Reading side-chain replacements in a nanobody against ApaG

The starting design is a 119-residue nanobody modelled against the bacterial protein ApaG. It sits across several strands and loops of the target, making contact mainly through CDR2, CDR3 and part of its framework.

Target sequence: MSDITTAGIRIGATAYYLQEESDPDQPRHVFGYTIVIVNNGDEPAQLISRHWVIVDGNGAREEVQGPGVVGQTPRLKPGEAFKYQSFCPLRTTWGTMEGTYQMRRDDGSIFDVKIDRFYLRREQRVD

Starting nanobody: EVQLVESGGGLVQPGGSLTLSCAASGFTISGYMMAWYRQAPGKKRELVAGILYKGYAYYMDSVKGRFTISRDNAKNSVYLQMNSLRAEDTAVYYCAAATPNRPLDPDYWGQGTLVTVSS

Predicted starting complex, target first:
């Protein structure tokens, strides 16, 4: 779980393990994550692109960049929020995600919003 | 070349049903997470439903209980069964694929198929 604000834009991230979608023998460990983006500022902002840095439990690093999130470029007025779910397969039972969103104001100015590091962990249930 | 081709759109009365199909070529869907999105005129594109490797499905709240996403890896195809259709479901529907890389946001998009719900 992470929660950080940049230039009035709050980014919250939470993650969970999907055992039924995972196959440890490959290996493949599938995590879901939910992002909540809140504009607590006083100006509109539009999400343009995402940049992810993903590190697994072996230290293997992958970076992903692309337009929008889940096929959308949401524009948030002051007080508005956008929530989405996505998924991350890892070869290990844990890892981290962090990154940035590129946002744009109505006047065309561009700024980055931080996505603070959050952990992807398979919670072990014993007994 | 990766391609996703949607079909099955059309005109339907409120309360009716349609089945959308998405045929993939240039790759096999068994290694991908698949999804349906829609875009109504003047509105943003929105996720409708998604389906993971082994069939875990998730839906936007307004379609839960009415829509069902499914996949048939042998036919290299993904489907969206739409029941109890409403006027607000009118949109162009897009099939999308997320690569097996991270994160799983879609990188491949179909051309879309139009669904019109009108009396």
């Amino acid at each position: 779980m992470s929660d950080i604000t940049t230039a009035g834009i709050r980014i919250g991230a939470t993650a969970y393990y999907l055992q039924e979608e995972s196959d440890p023998d490959q290996p493949r460990h599938v995590f879901g994550y939910t992002i909540v983006i809140v504009n607590n500022g006083d100006e509109p902002a539009q999400l343009i692109s995402r940049h992810w840095v993903i590190v697994d439990g072996n230290g293997a690093r992958e970076e992903v960049q692309g337009p929008g999130v889940v096929g959308q470029t949401p524009r948030l007025k002051p007080g508005e929020a956008f929530k989405y779910q996505s998924f991350c397969p890892l070869r290990t039972t844990w890892g981290t995600m962090e990154g940035t969103y590129q946002m744009r104001r109505d006047d065309g100015s561009i700024f980055d919003v931080k996505i603070d590091r959050f952990y992807l962990r398979r919670e072990q249930r014993v007994d | 070349e990766v391609q996703l081709v949607e079909s099955g759109g059309g005109l339907v009365q409120p309360g009716g049903s349609l089945t959308l199909s998405c045929a993939a070529s240039g790759f096999t869907i068994s290694g991908y997470m698949m999804a349906w999105y829609r875009q109504a005129p003047g509105k943003k594109r929105e996720l409708v439903a998604g389906i993971l490797y082994k069939g875990y499905a998730y839906y936007m709240d307004s379609v839960k209980g009415r829509f069902t996403i499914s996949r048939d890896n042998a036919k290299n195809s993904v489907y969206l069964q739409m029941n109890s259709l409403r006027a607000e479901d009118t949109a162009v529907y897009y099939c999308a694929a997320a690569t097996p890389n991270r994160p799983l946001d879609p990188d491949y998009w179909g051309q879309g198929t139009l669904v019109t719900v009108s009396s």

The structures and binding effects described here, however believable, are computed and have not been measured. Numbering is sequential along each chain and follows no antibody scheme.

Nanobody Met33, Leu52, Tyr56, Tyr58 and Leu104 gather around target Phe87, while CDR2 makes backbone hydrogen bonds with target Glu21. In CDR3, Arg102 forms a salt bridge with target Glu62, and Asp105 and Asp107 pair with target Arg50. Framework residues meet the target loop from Val70 to Gln72. Each mutant is built on and compared with the template, the best design so far.

Would Leu104 to Val be considered an affinity-maturing change?

Result: No, predicted affinity stays about flat, and the template is unchanged. Both CDR3 residues rest against target Phe87 and form a backbone-to-backbone hydrogen bond with it, so the shorter side chain appears sufficient. A new contact between nanobody Pro103 and target Ile54 brings no clear benefit.

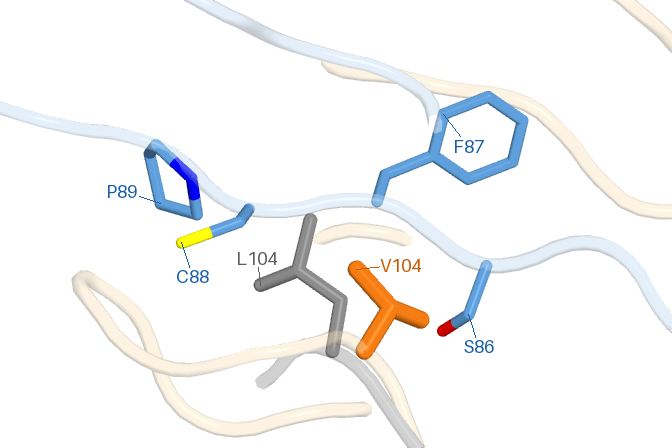
Leu104 to Val beside target Phe87 and Cys88, with the old side chain gray, the new one orange and target residues blue. Here and below, any dashes link polar atoms that lie close in one sampled model; the discussion ignores those that don't recur across predictions.

Is the Tyr53 to Pro mutant expected to keep, gain or lose binding?

Result: It is likely to gain binding, and it becomes the template. In CDR2, Tyr53 lies against target Arg28 and Val30 and makes a backbone hydrogen bond to target Glu21, whereas proline only grazes Glu21. The pose shifts, however. Nanobody Leu47 gains a backbone hydrogen bond to target Gln72, nanobody Tyr58 reaches target Gln85, and nanobody Asp61 pairs with target Lys83. Nanobody Lys54 loses a hydrogen bond to target Ser22 but escapes the like charge of target Arg28. The benefit probably comes from this reseating.

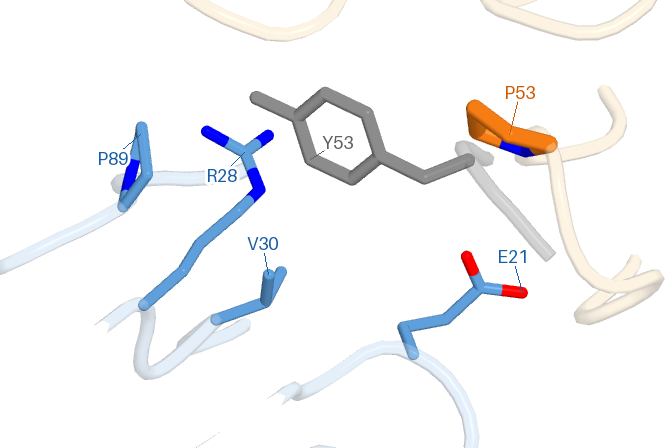
Tyr53 to Pro, with target Glu21, Arg28 and Val30.

Briefly, what does Tyr58 to Phe do to binding?

Result: No real effect is predicted, and Tyr58 stays. Either ring at this CDR2 position covers target Gln85 and Phe87, suggesting that the hydroxyl is dispensable.

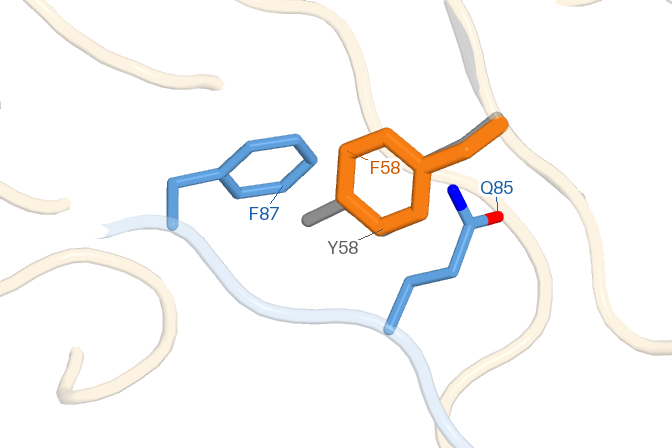
Tyr58 to Phe, with target Gln85 and Phe87.

Would Arg102 to Tyr mature affinity?

Result: No, computed affinity is about level, and the template stands. In the current pose, Arg102 of CDR3 leans on target Val64 alone. Tyrosine also reaches target Ile54, Cys88 and Pro89, but wider contact with this largely nonpolar patch is apparently not enough.

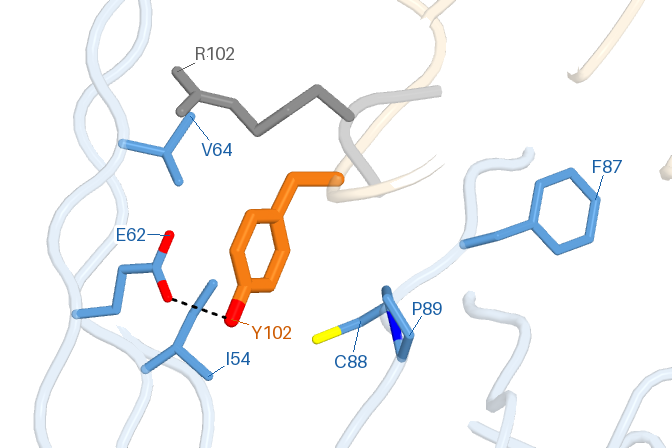
Arg102 to Tyr, with target Ile54, Val64, Cys88 and Pro89.

Should a mutant combining Met33 to Leu and Pro100 to Leu keep, gain or lose binding?

Result: It is predicted to gain binding, and both replacements enter the template. In CDR1, Met33 has no stable target contact by this stage, while leucine settles against target Phe87. In CDR3, position 100 exchanges a backbone hydrogen bond to target Arg28 for glancing contacts with target Arg28, Val30, Phe87 and Pro89. Better nonpolar coverage around Phe87 is a plausible cause, but neither replacement can be credited separately.

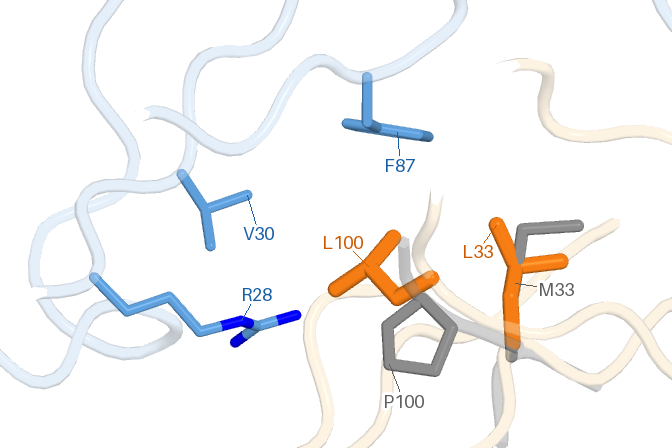
Met33 to Leu and Pro100 to Leu, with target Arg28, Val30 and Phe87.

In short, how do Tyr58 to Arg and Arg102 to Ser together affect binding?

Result: They greatly impair predicted binding, and neither is kept. Nanobody Arg58 still meets target Gln85 but lacks the tyrosine's contact with target Phe87. Nanobody Ser102 gives up the arginine's faint touch on target Val64. Losing the aromatic ring looks like the larger change, though this pair cannot separate the effects.

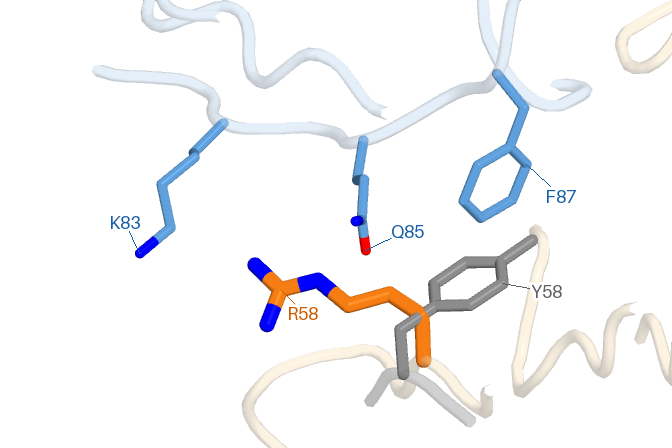
Tyr58 to Arg, with target Lys83, Gln85 and Phe87.

Does Leu52 to Lys count as an affinity-maturing change?

Result: No, it sharply erodes predicted affinity, so Leu52 remains. This CDR2 leucine fits against target Glu21 and Phe87. The mutant cannot be placed reliably on the target, leaving its contacts unknown. A charged group may be costly to bury beside Phe87, even with a glutamate nearby.

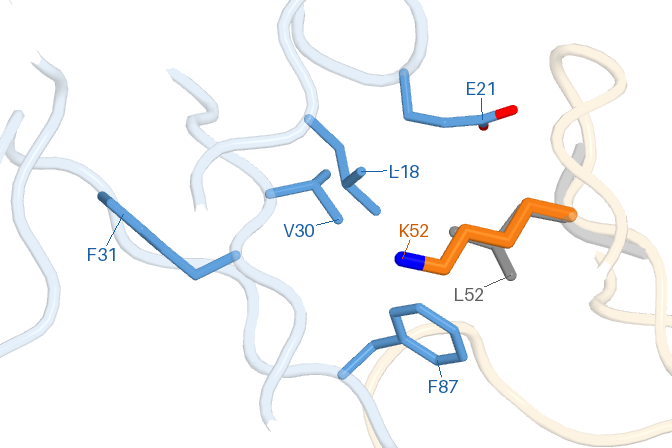
Leu52 to Lys laid onto the template's pose, with target Leu18, Glu21, Val30 and Phe87.

Is Lys54 to Ser expected to keep, gain or lose binding?

Result: It is likely to lose a great deal, and it is set aside. Lys54 in CDR2 lies along target Glu21 and forms a salt bridge with target Asp23. Serine keeps the backbone hydrogen bond to Glu21 and adds one of its own, but loses both the packing and the charge pairing. This acidic stretch seems to prefer a long, positive side chain.

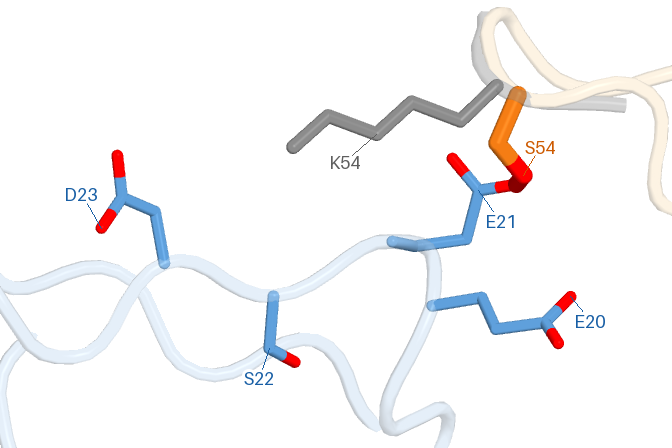
Lys54 to Ser, with target Glu20, Glu21, Ser22 and Asp23.

Briefly, what does Arg102 to Leu mean for binding?

Result: It improves predicted binding, and Leu102 joins the template. Where arginine only brushes target Val64, leucine nestles against target Ile54, Glu62, Val64, Cys88 and Pro89. Nanobody Leu100 and Pro103 also gain backbone hydrogen bonds to target Arg28 and Arg50, respectively. Since tyrosine reaches much the same patch without benefit, a compact aliphatic shape may fit better, although the two are tested on different templates.

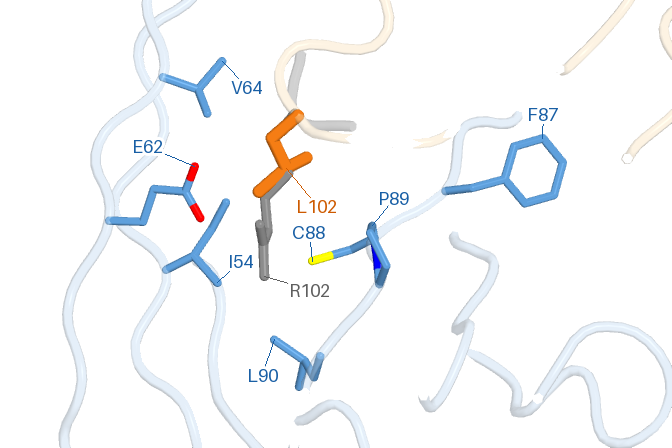
Arg102 to Leu, with target Ile54, Glu62, Val64, Cys88 and Pro89.

Would Pro53 to Lys be an affinity-maturing replacement?

Result: No, modelled affinity falls steeply, and Pro53 is retained. Lysine makes a backbone hydrogen bond to target Glu21, which proline hardly reaches, but brings a positive charge close to target Arg28. Nanobody Leu100 and Asn101 both lose their hydrogen bonds to that arginine. Repulsion and these losses probably outweigh a salt bridge gained between nanobody Lys54 and target Asp23.

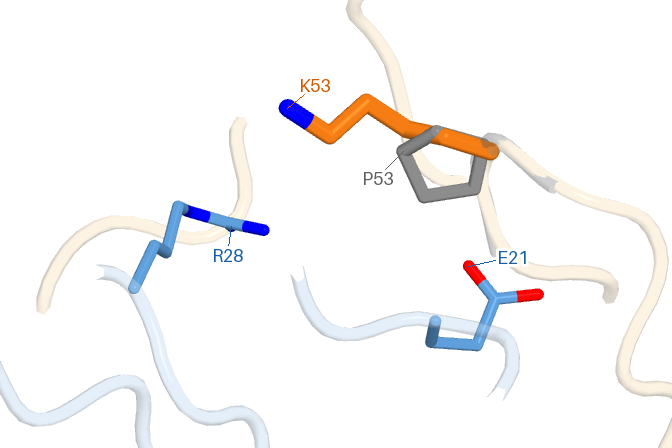
Pro53 to Lys, with target Glu21 and Arg28.

With Leu102 to His and Asp105 to Trp together, is binding likely to be kept, gained or lost?

Result: Binding is expected to weaken, and the template keeps both of its residues. Histidine holds on to target Ile54, Val64 and Cys88 but misses Glu62 and Pro89. Tryptophan trades the salt bridge with target Arg50 for contact with target Pro67, Gly68 and Gly71. CDR3 also loses backbone hydrogen bonds to target Arg28 and Arg50. Either replacement, or both, could be responsible.

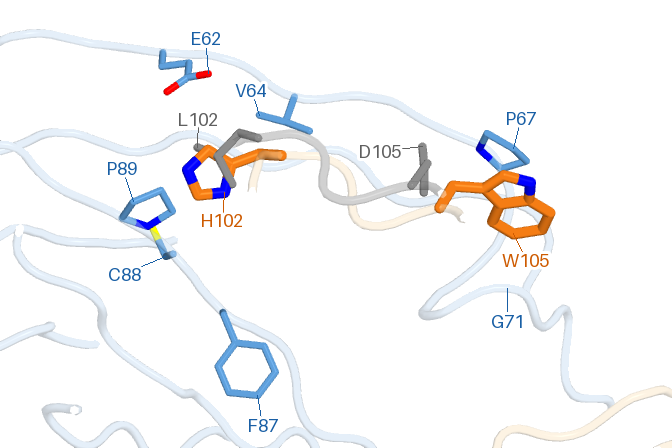
Leu102 to His and Asp105 to Trp, with target Val64, Pro67, Gly71 and Cys88.

In brief, how does Pro103 to Met affect binding?

Result: It makes little predicted difference and is not adopted. Methionine preserves this CDR3 position's backbone hydrogen bond to target Arg50 and adds contact with target Val64. Nanobody Leu102 loses its own contact there, however, and CDR3 loosens at target Arg28 and Val30, so gains and losses may cancel.

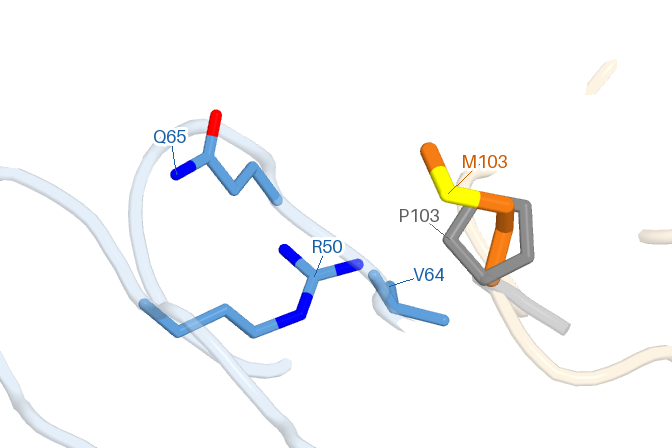
Pro103 to Met, with target Arg50, Val64 and Gln65.

Can Asp105 to Pro be considered affinity-maturing?

Result: No, it severely erodes computed affinity, and Asp105 stays. The salt bridge to target Arg50 gives way to a marginal touch, and nanobody Asn101 loses its hydrogen bond to target Arg28. The missing charge pair is a likely cause, though proline may also constrain the CDR3 backbone unfavorably.

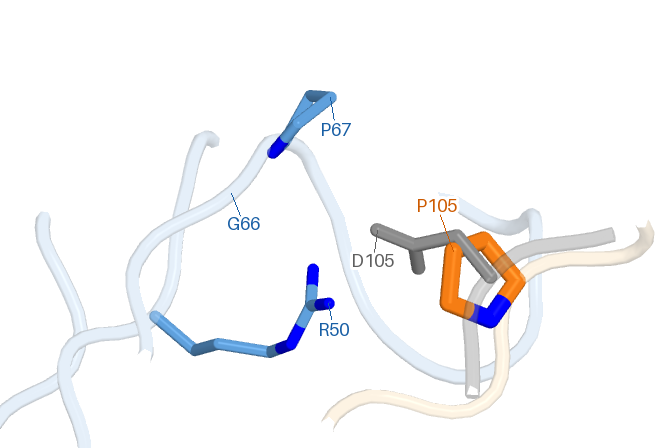
Asp105 to Pro, with target Arg50, Gly66 and Pro67.

Should the Tyr58 to Met mutant keep, gain or lose binding?

Result: It is predicted to lose heavily, so Tyr58 remains. Methionine meets the same target residues, Gln85 and Phe87, so the local contacts do not explain the drop. Farther away, CDR3 loses its hold on target Arg28 and Val30. Taken with the tolerance for phenylalanine, this suggests that position 58 needs a flat aromatic ring.

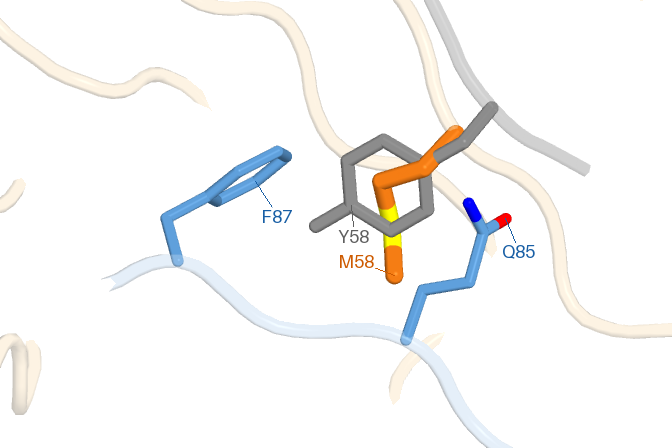
Tyr58 to Met, with target Gln85 and Phe87.

Briefly, what do Tyr56 to Trp and Asp105 to Lys together do to binding?

Result: They impair modelled binding, and neither is carried forward. In CDR2, tryptophan keeps the tyrosine's contacts with target Leu18, Glu21 and Phe87 and adds target Ser86. Nanobody Lys105 forfeits the salt bridge to target Arg50 and finds no lasting partner. The pose shifts, breaking the contacts of nanobody Leu47 with target Gln72 and nanobody Tyr58 with target Gln85. Charge reversal is a reasonable suspect, but its effect is not isolated.

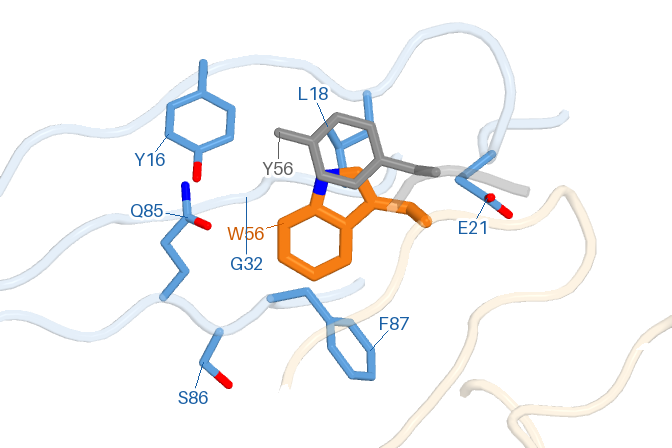
Tyr56 to Trp, with target Leu18, Glu21, Ser86 and Phe87.

The best design of the series carries Met33 to Leu, Tyr53 to Pro, Pro100 to Leu and Arg102 to Leu. It is predicted to bind far better than the start, with a confidently modelled interface.

Final nanobody: EVQLVESGGGLVQPGGSLTLSCAASGFTISGYLMAWYRQAPGKKRELVAGILPKGYAYYMDSVKGRFTISRDNAKNSVYLQMNSLRAEDTAVYYCAAATLNLPLDPDYWGQGTLVTVSS

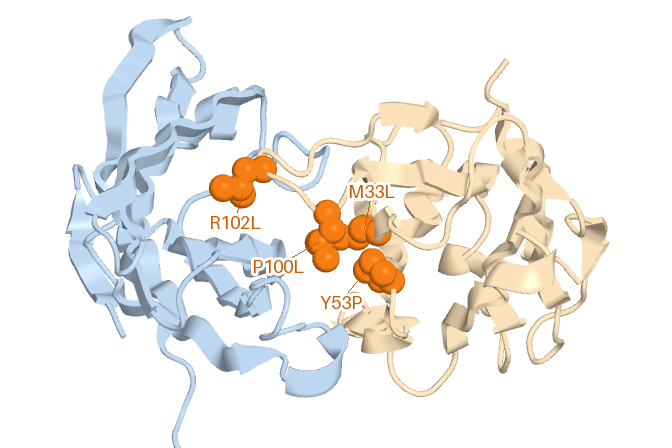
The whole final complex, with the target pale blue, the nanobody pale orange and the side chains that differ from the start as orange spheres.

The predictions favor a binder that surrounds target Phe87 with nonpolar side chains: leucines at 33 and 52, leucine or valine at 104, and aromatic rings at 56 and 58. They also favor leucine at binder position 102, on the patch formed by target Ile54, Val64, Cys88 and Pro89. Around this core, they favor binder Pro53 and Lys54 in a CDR2 that hydrogen-bonds to target Glu21, binder Leu100 and Asn101 against target Arg28, and binder Asp105 opposite target Arg50. On the binder, they argue against lysine at 52 or 53, shortening Lys54 to serine, removing the ring at 58 and giving up the negative charge at 105.